Student: The target is the sHSP domain of mitochondrial small heat shock protein hspI from Dictyostelium discoideum: KTRGFRSPKTFINESDKGIEIRVELPGFSKENVKIDFSNGLLNIDALNKNTTIQQPSSNNQQVESQHQSLMEFKKSIKLPEDIDVSLIKAIMNNGILEISIPKNSYVKSTTINVQ

The starting antibody Fv is: VH: QVQLVQSGAEVKKPGASVKVSCKASGYTFTDGFMEWVRQAPRQGLEWMGEIDPEDGETWLNQKFKDRVTMTRDTSTSTVYMELSSLRSEDTAVYYCARDPANFEHLYWGQGTLVTVSS VL: DIVMTQTPLSLSVTPGQPASISCRSSQSLSDKYTFGPLYWYLHKPGQPPQLLIYEAILRAKGVPDRFSGSGSGTDFTLKISRVEAEDVGVYYCMQALTDTPTFGGGTKVEIK

Folding the sequences together gives this model.
């Protein structure tokens, strides 16, 4: 549980193999999470809507009241601009989002062969 | 509709205490932290601390740690901020603010003016 | 505690013209991968503060797109592309990197 103004914990490791990102997102599943990349920014957008139904009144009549909780997480992570996004892998397990950006995805130029 | 309704203005003498209430409605009270921020005439905004309404745990600005207490009452969906040993410098408008999960202060109380004068 | 310094202290703007407010922190709020926990608030007369920008660059829900945040490290900027009458008030930056969030001294924006 993250205190007030603090972001959920995000761990970023860089190695010979690339960049590994781990984001703790308790209460989210893979269906709640969208990830995109543009202009050197990896954008993570998670949204989960929960509905709470209260107990019936003390007179034993069924009285329903519903409260909706909106959980929202947004994060933008600076990465090299020219990344082949088809090589990025993302896995969601037990409220932990793991993103792998392999080194070979950092391609900035392509040779054009003359036929 | 999310609402945070604070108790009314107070006038206190130096050395006294003040307890400001903040009643929440329109959402699940234990969802997210409640922040306390004040604005004194000579200063801009100043963070005083926060409370987790679920378990009552608090984190307080060290400037006020010995003089401020934050509590909550889940049965009335109300948080409280008490400031003791009041000084004239504590004259300010005190705000509660709901801290949503994504760290936004989307909802603020109307503010409570506390005036400390002899 | 991290000291937040805002410039200018006040700003008088012709309606429809841009405005720019600077915020400098006494230590870096950013790292290689992130912009940092830097926030912008607007405090209008007679109203509680309103969040405009969080994480230095992300616009809060319901905030018009004429507001934008930028910067990293120790230097951050709030820009208003076209100032409107409803934008009058005092703007504050705030950091939440440390256990004690701190605000800048404020920038008063007026229409001339």
């Amino acid at each position: 549980k993250t205190r007030g103004f603090r972001s959920p914990k995000t761990f970023i490791n860089e190695s010979d193999k690339g960049i590994e990102i781990r984001v703790e997102l308790p209460g989210f599943s893979k269906e709640n999470v969208k990830i995109d990349f543009s202009n050197g920014l990896l954008n993570i957008d998670a949204l989960n809507k929960n509905t709470t139904i209260q107990q019936p009144s003390s007179n034993n009549q069924q009285v329903e009241s519903q409260h909706q909780s909106l959980m929202e997480f947004k994060k933008s992570i600076k990465l090299p601009e020219d990344i082949d996004v088809s090589l990025i892998k993302a896995i969601m397990n037990n409220g932990i989002l793991e993103i792998s950006i392999p080194k070979n995805s950092y391609v900035k130029s392509t040779t054009i062969n003359v036929q | 509709q999310v609402q945070l309704v604070q108790s009314g203005a107070e006038v206190k003498k130096p050395g006294a205490s003040v307890k400001v209430s903040c009643k929440a409605s329109g959402y699940t009270f234990t969802d997210g932290f409640m922040e306390w921020v004040r604005q004194a005439p000579r200063q801009g905004l100043e963070w005083m601390g926060e409370i987790d309404p679920e378990d009552g745990e608090t984190w307080l600005n060290q400037k006020f740690k010995d003089r401020v207490t934050m509590t909550r009452d889940t049965s009335t969906s109300t948080v409280y901020m008490e400031l003791s040993s009041l000084r004239s410098e504590d004259t300010a408008v005190y705000y509660c603010a709901r801290d949503p999960a994504n760290f936004e202060h989307l909802y603020w109380g109307q503010g409570t003016l506390v005036t400390v004068s002899s | 505690d991290i000291v937040m310094t805002q410039t200018p202290l006040s700003l008088s703007v012709t309606p429809g013209q841009p405005a720019s407010i600077s915020c400098r922190s006494s230590q870096s709020l950013s790292d290689k991968y992130t912009f940092g926990p830097l926030y912008w608030y607007l405090h209008k007369p007679g109203q509680p503060p309103q969040l405009l920008i969080y994480e230095a660059i992300l616009r809060a829900k319901g905030v018009p797109d004429r507001f934008s945040g930028s910067g990293s490290g120790t230097d951050f900027t709030l820009k208003i592309s076209r100032v409107e009458a409803e934008d009058v008030g005092v703007y504050y930056c705030m950091q939440a990197l440390t256990d004690t969030p701190t605000f800048g001294g404020g920038t008063k924006v007026e229409i001339k």

With each chain numbered sequentially, how does it sit?

Tutor: Heavy E50, D52 and E54 form salt bridges with K1 and R3 in the target's basic N-terminal loop, and heavy W59 lies against that arginine. Both chains surround target F5, while light CDR-L1 reaches the target's strands around E14 and K78. All structures and effects here are computed, with no binding measured.

Student: If the binder carries heavy F33P, W59R and F103Q, does binding get stronger?

Tutor: No, it is predicted to weaken instead. The antibody shifts, heavy 103 trades the target's N-terminal loop for L70, and heavy 33, 50 and 59 all lose target R3. No single change can be blamed from this mutant.

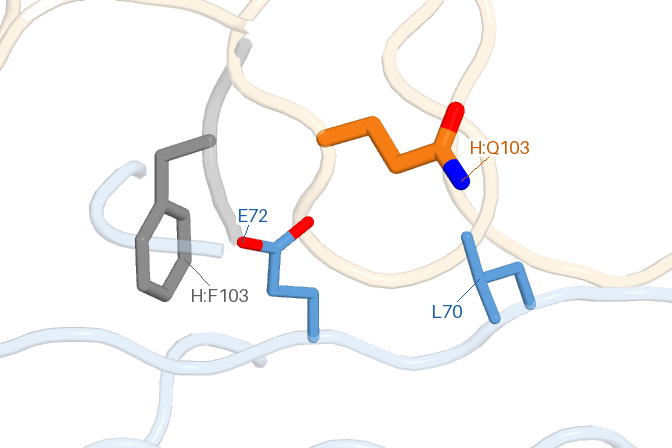
Heavy F103Q is shown near target L70 and E72, with the old binder overlaid on the new pose, the old side chain gray, the new orange and target residues blue. The close-ups each come from a single predicted structure, whose polar contacts are dashed; the text goes by what most predictions agree on, which may be fewer bonds.

Student: Is the mutant with heavy P100Q, light Y54F and light L58H worse at binding than the start?

Tutor: No, it is predicted to be better, and becomes the best design so far. Light F54, in the framework, settles against target K74, which the tyrosine only grazes. Light H58 keeps its contact with that lysine and adds a hydrogen bond to target S76, impossible for leucine's side chain. Heavy Q100 just brushes target L70. Any of these may contribute.

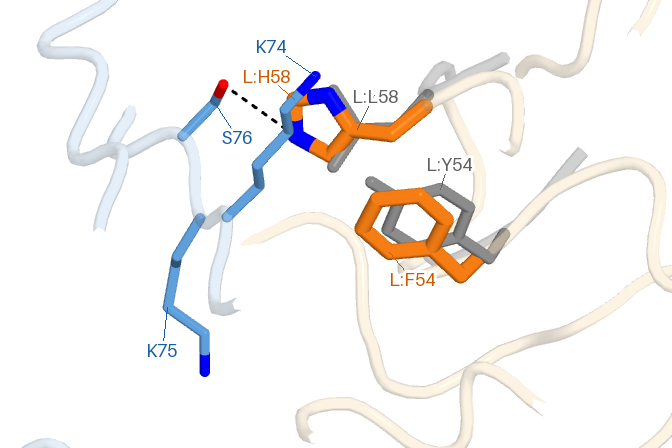
Light L58H and Y54F are shown with target K74, K75 and S76.

Student: Can I add heavy G32Y, F103M and E104K without worrying about losing binding?

Tutor: Yes, binding is expected to improve, so all three carry forward. In a shifted pose, heavy 103 in CDR-H3 moves from target R6 to E72, and heavy Q100 hydrogen-bonds to the backbone of target L70. Heavy Y32 makes only glancing contact, and heavy K104 sits near the like charge of target R3, so the benefit may come from the overall rearrangement.

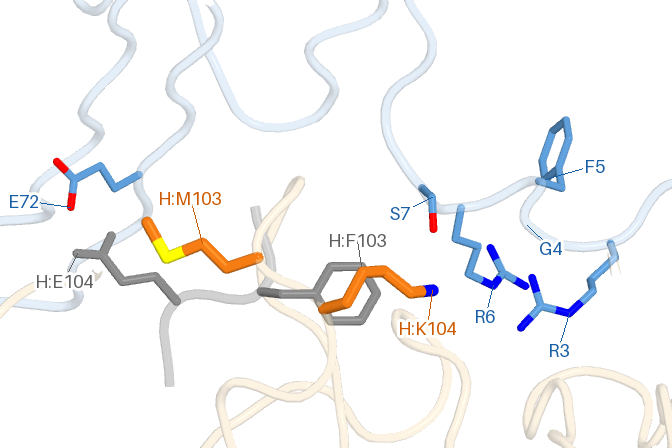
Heavy F103M and E104K are shown with target R3 through S7 and E72.

Student: Does light F35P give the target a stronger partner than the best design so far?

Tutor: No, an equivalent one in the prediction, so phenylalanine stays. Its ring rests on target L41, S76 and K78, whereas proline makes no lasting contact. New hydrogen bonds elsewhere, to target G4 and S7, may compensate.

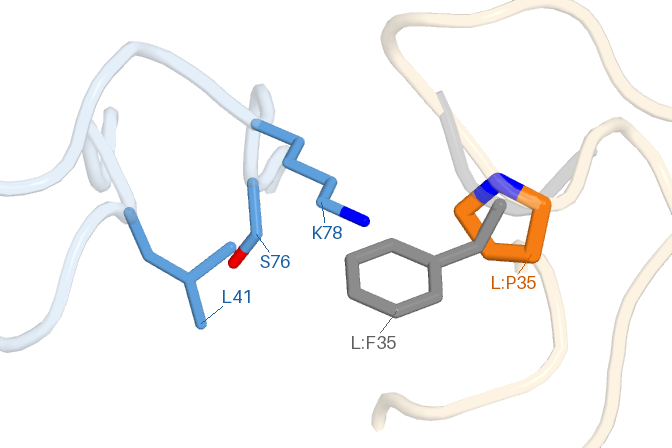
Light F35P is shown with target L41, S76 and K78.

Student: So if I introduce heavy W59R, M103Q and K104G, does binding go down?

Tutor: Yes, predicted binding drops. The pose moves, and heavy 59 gives up target T2 and R3, placing a positive charge beside target R6. That plausibly outweighs the new hydrogen bond from heavy Q103 to target E72, though the effects are not separated. Heavy G104 only skims target F5.

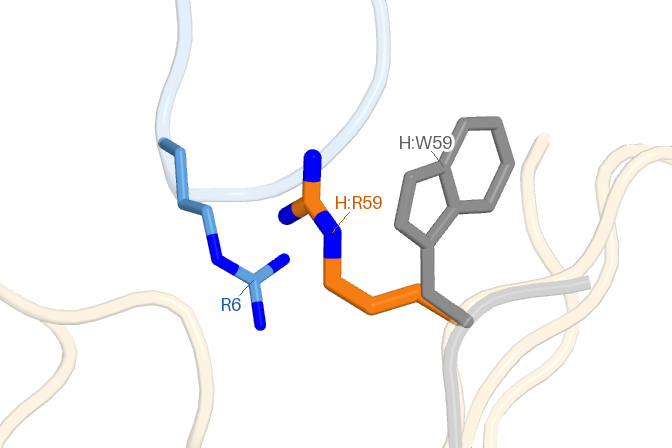
Heavy W59R is shown near target R6, with the old binder overlaid on the new pose.

Student: Is complex formation favoured or disfavoured by heavy F33P alone?

Tutor: Favoured, in the model, and it joins the best design so far. In CDR-H1, proline keeps phenylalanine's contact with target R6 but releases G4, while heavy E35 gains a salt bridge to target R3. The smaller residue may make room for that pairing. A change from a losing combination can still help in another setting.

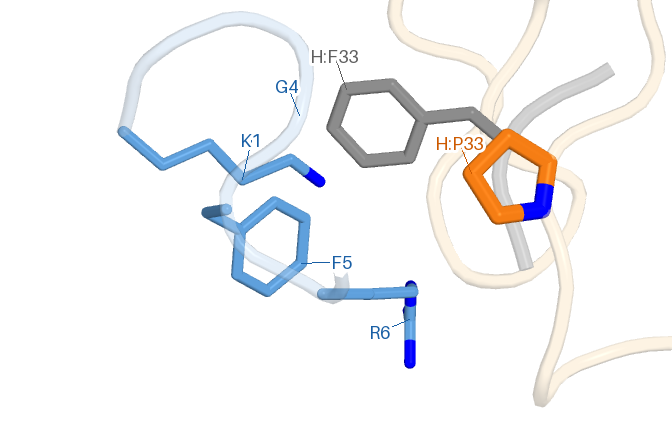
Heavy F33P is shown with target K1, G4, F5 and R6.

Student: If the binder carries heavy N102V, does binding get stronger?

Tutor: No, it is predicted to weaken slightly. Both residues touch target F73, but valine's side chain cannot replace asparagine's hydrogen bond to the backbone of target K74, which probably explains the small cost.

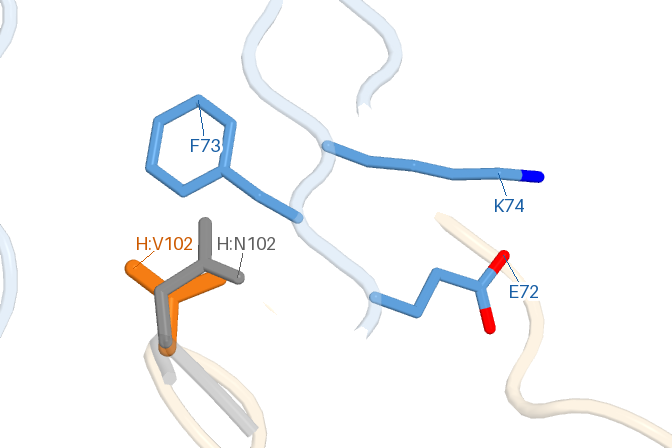
Heavy N102V is shown with target E72, F73 and K74.

Student: Is the mutant with heavy E50K, light T34Q and light T98E worse than the best design so far?

Tutor: Yes, probably worse, though the prediction is uncertain. Light Q34 gains a hydrogen bond to target K75, and light E98 finds no stable partner. Heavy 50 and E35 both lose their salt bridges to target R3, making the charge reversal a reasonable suspect.

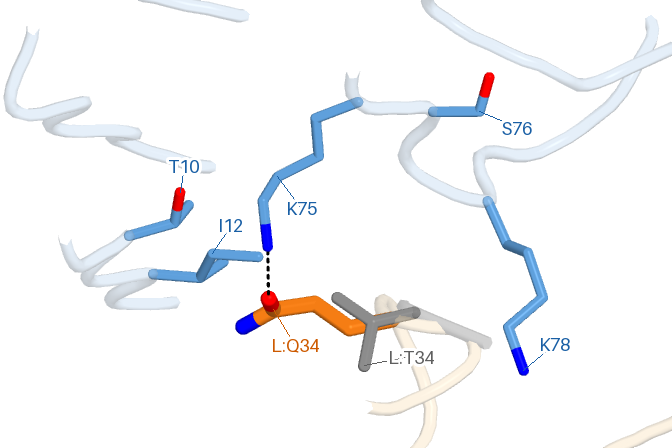
Light T34Q is shown with target T10, I12, K75, S76 and K78.

Student: Can I order heavy W59R, heavy M103Q and light F54Y without worrying about losing binding?

Tutor: No, binding is expected to drop. Heavy Q103 and light Y54 add hydrogen bonds to the target backbone at E72 and K74. However, heavy 59 exchanges broad contact with target K1, T2 and R3 for likely repulsion from R3 and R6.

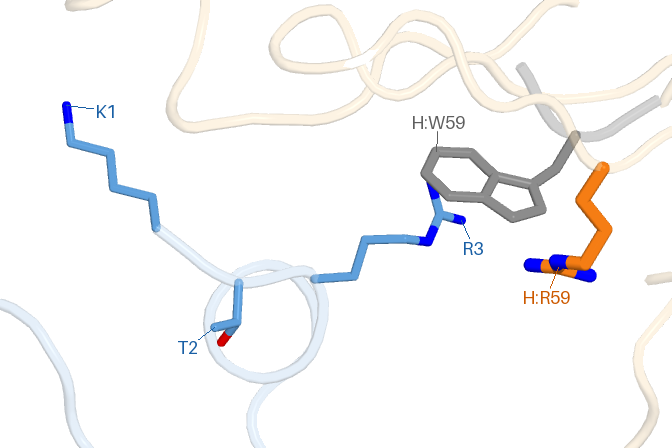
Heavy W59R is shown with target K1, T2 and R3.

Student: Does heavy W59R by itself give the target a stronger partner?

Tutor: No, a weaker one by prediction, so this change alone is enough to hurt. Arginine still touches target R3, but replaces a flat aromatic surface with a like charge. Heavy E35 and W47 also lose their hold on that residue.

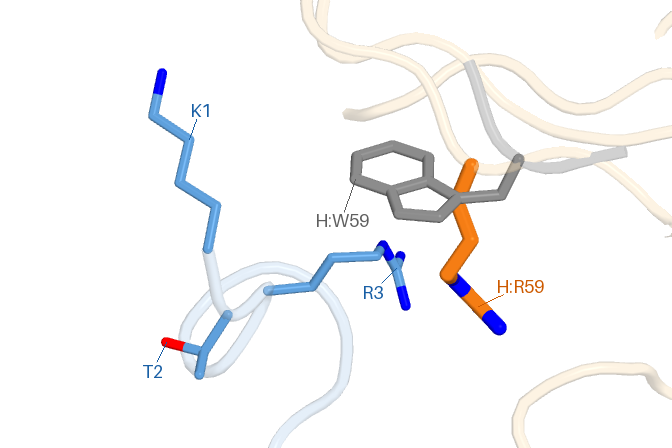
Heavy W59R alone is shown with target K1, T2 and R3.

Student: So if I introduce heavy Y27Q, heavy D55R and light K61N, does binding go down?

Tutor: Yes, modelled binding drops. Heavy 27 has no lasting contact either way, and light 61 stays against target L70. Heavy D55R seems the likeliest cause, swapping a salt bridge with target K1 for a positive charge near target R6.

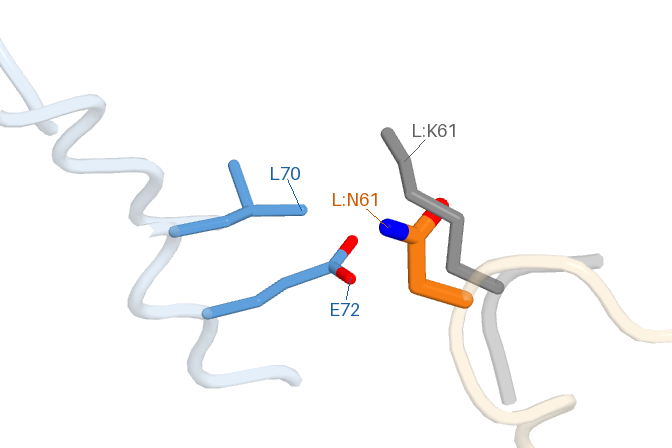
Light K61N is shown with target L70 and E72.

Student: Is complex formation favoured or disfavoured by heavy W59D?

Tutor: Slightly disfavoured, as computed. Aspartate forms a salt bridge with target R3, but heavy E35 loses its own, and tryptophan's coverage of target K1 through R3 disappears. Even a complementary charge apparently cannot quite replace the ring.

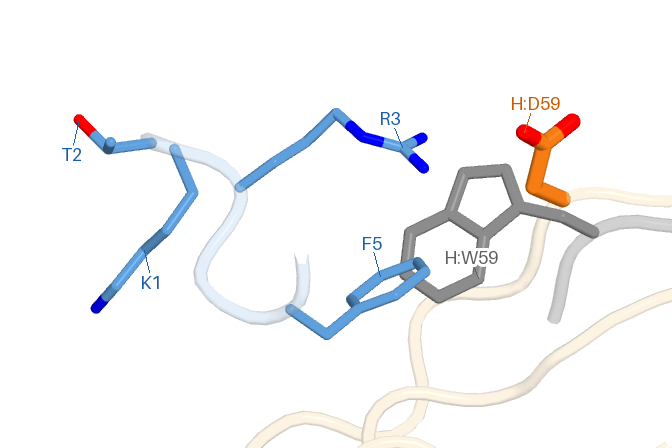
Heavy W59D is shown with target K1, T2, R3 and F5.

Student: If the binder carries heavy Q100L, heavy M103R and light K61R, does binding get stronger?

Tutor: No, predicted binding stays about the same, and none is kept. Both arginines form salt bridges with target E72, while leucine touches target M71 and E72 but lacks glutamine's hydrogen bond to the target backbone. Gains and losses may cancel.

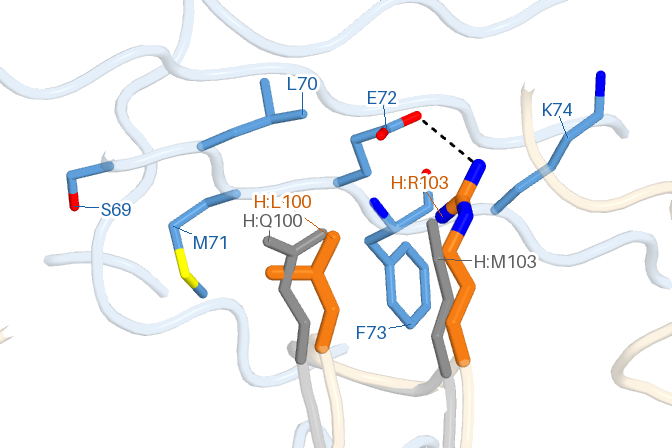
Heavy Q100L and M103R are shown with target S69 through K74.

Student: Is the heavy E35Q mutant worse at binding than the best design so far?

Tutor: Yes, it is predicted to be worse. Glutamine loses the salt bridge to target R3 and lies against F5 as the pose shifts. Since its size is similar to glutamate's, the charge seems to be what matters.

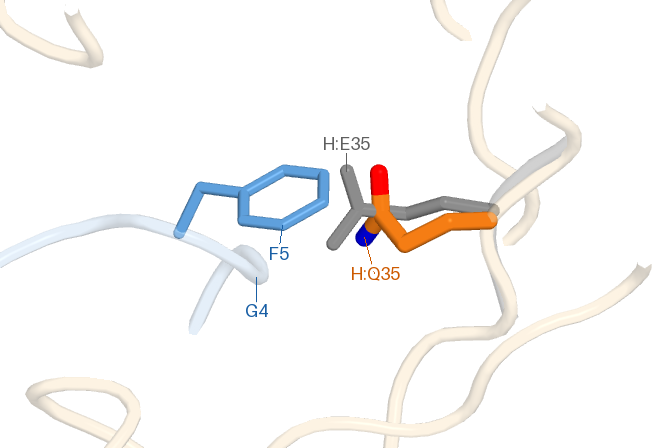
Heavy E35Q is shown near target G4 and F5, with the old binder overlaid on the new pose.

Student: Which design is best overall?

Tutor: The one with heavy G32Y, F33P, P100Q, F103M and E104K, plus light Y54F and L58H. It is predicted to bind far better than the start, with a confidently modelled interface: VH: QVQLVQSGAEVKKPGASVKVSCKASGYTFTDYPMEWVRQAPRQGLEWMGEIDPEDGETWLNQKFKDRVTMTRDTSTSTVYMELSSLRSEDTAVYYCARDQANMKHLYWGQGTLVTVSS VL: DIVMTQTPLSLSVTPGQPASISCRSSQSLSDKYTFGPLYWYLHKPGQPPQLLIFEAIHRAKGVPDRFSGSGSGTDFTLKISRVEAEDVGVYYCMQALTDTPTFGGGTKVEIK

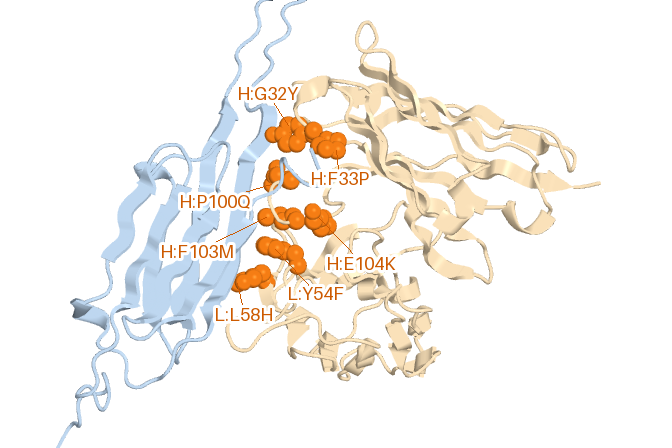
The whole final complex is shown with the target pale blue, the binder pale orange and side chains that differ from the start as orange spheres.

Student: What does this target want from a binder?

Tutor: The predictions favour acidic side chains around its basic loop: heavy E35 and E50 for target R3, and heavy D52, E54, D55 and E57 for target K1 and R6. They also favour tryptophan at heavy 59 and compact proline at heavy 33.

Along the target's strands, the favoured design offers hydrogen bonds from heavy Q100 and N102 and light Y33 and H58, with heavy M103 and light F54 supplying nonpolar contact. Light 35 tolerates proline, and heavy 100 and 103 show some latitude. Above all, the predictions argue against neutralising heavy E35 or putting positive charge in heavy CDR-H2, most clearly at position 59.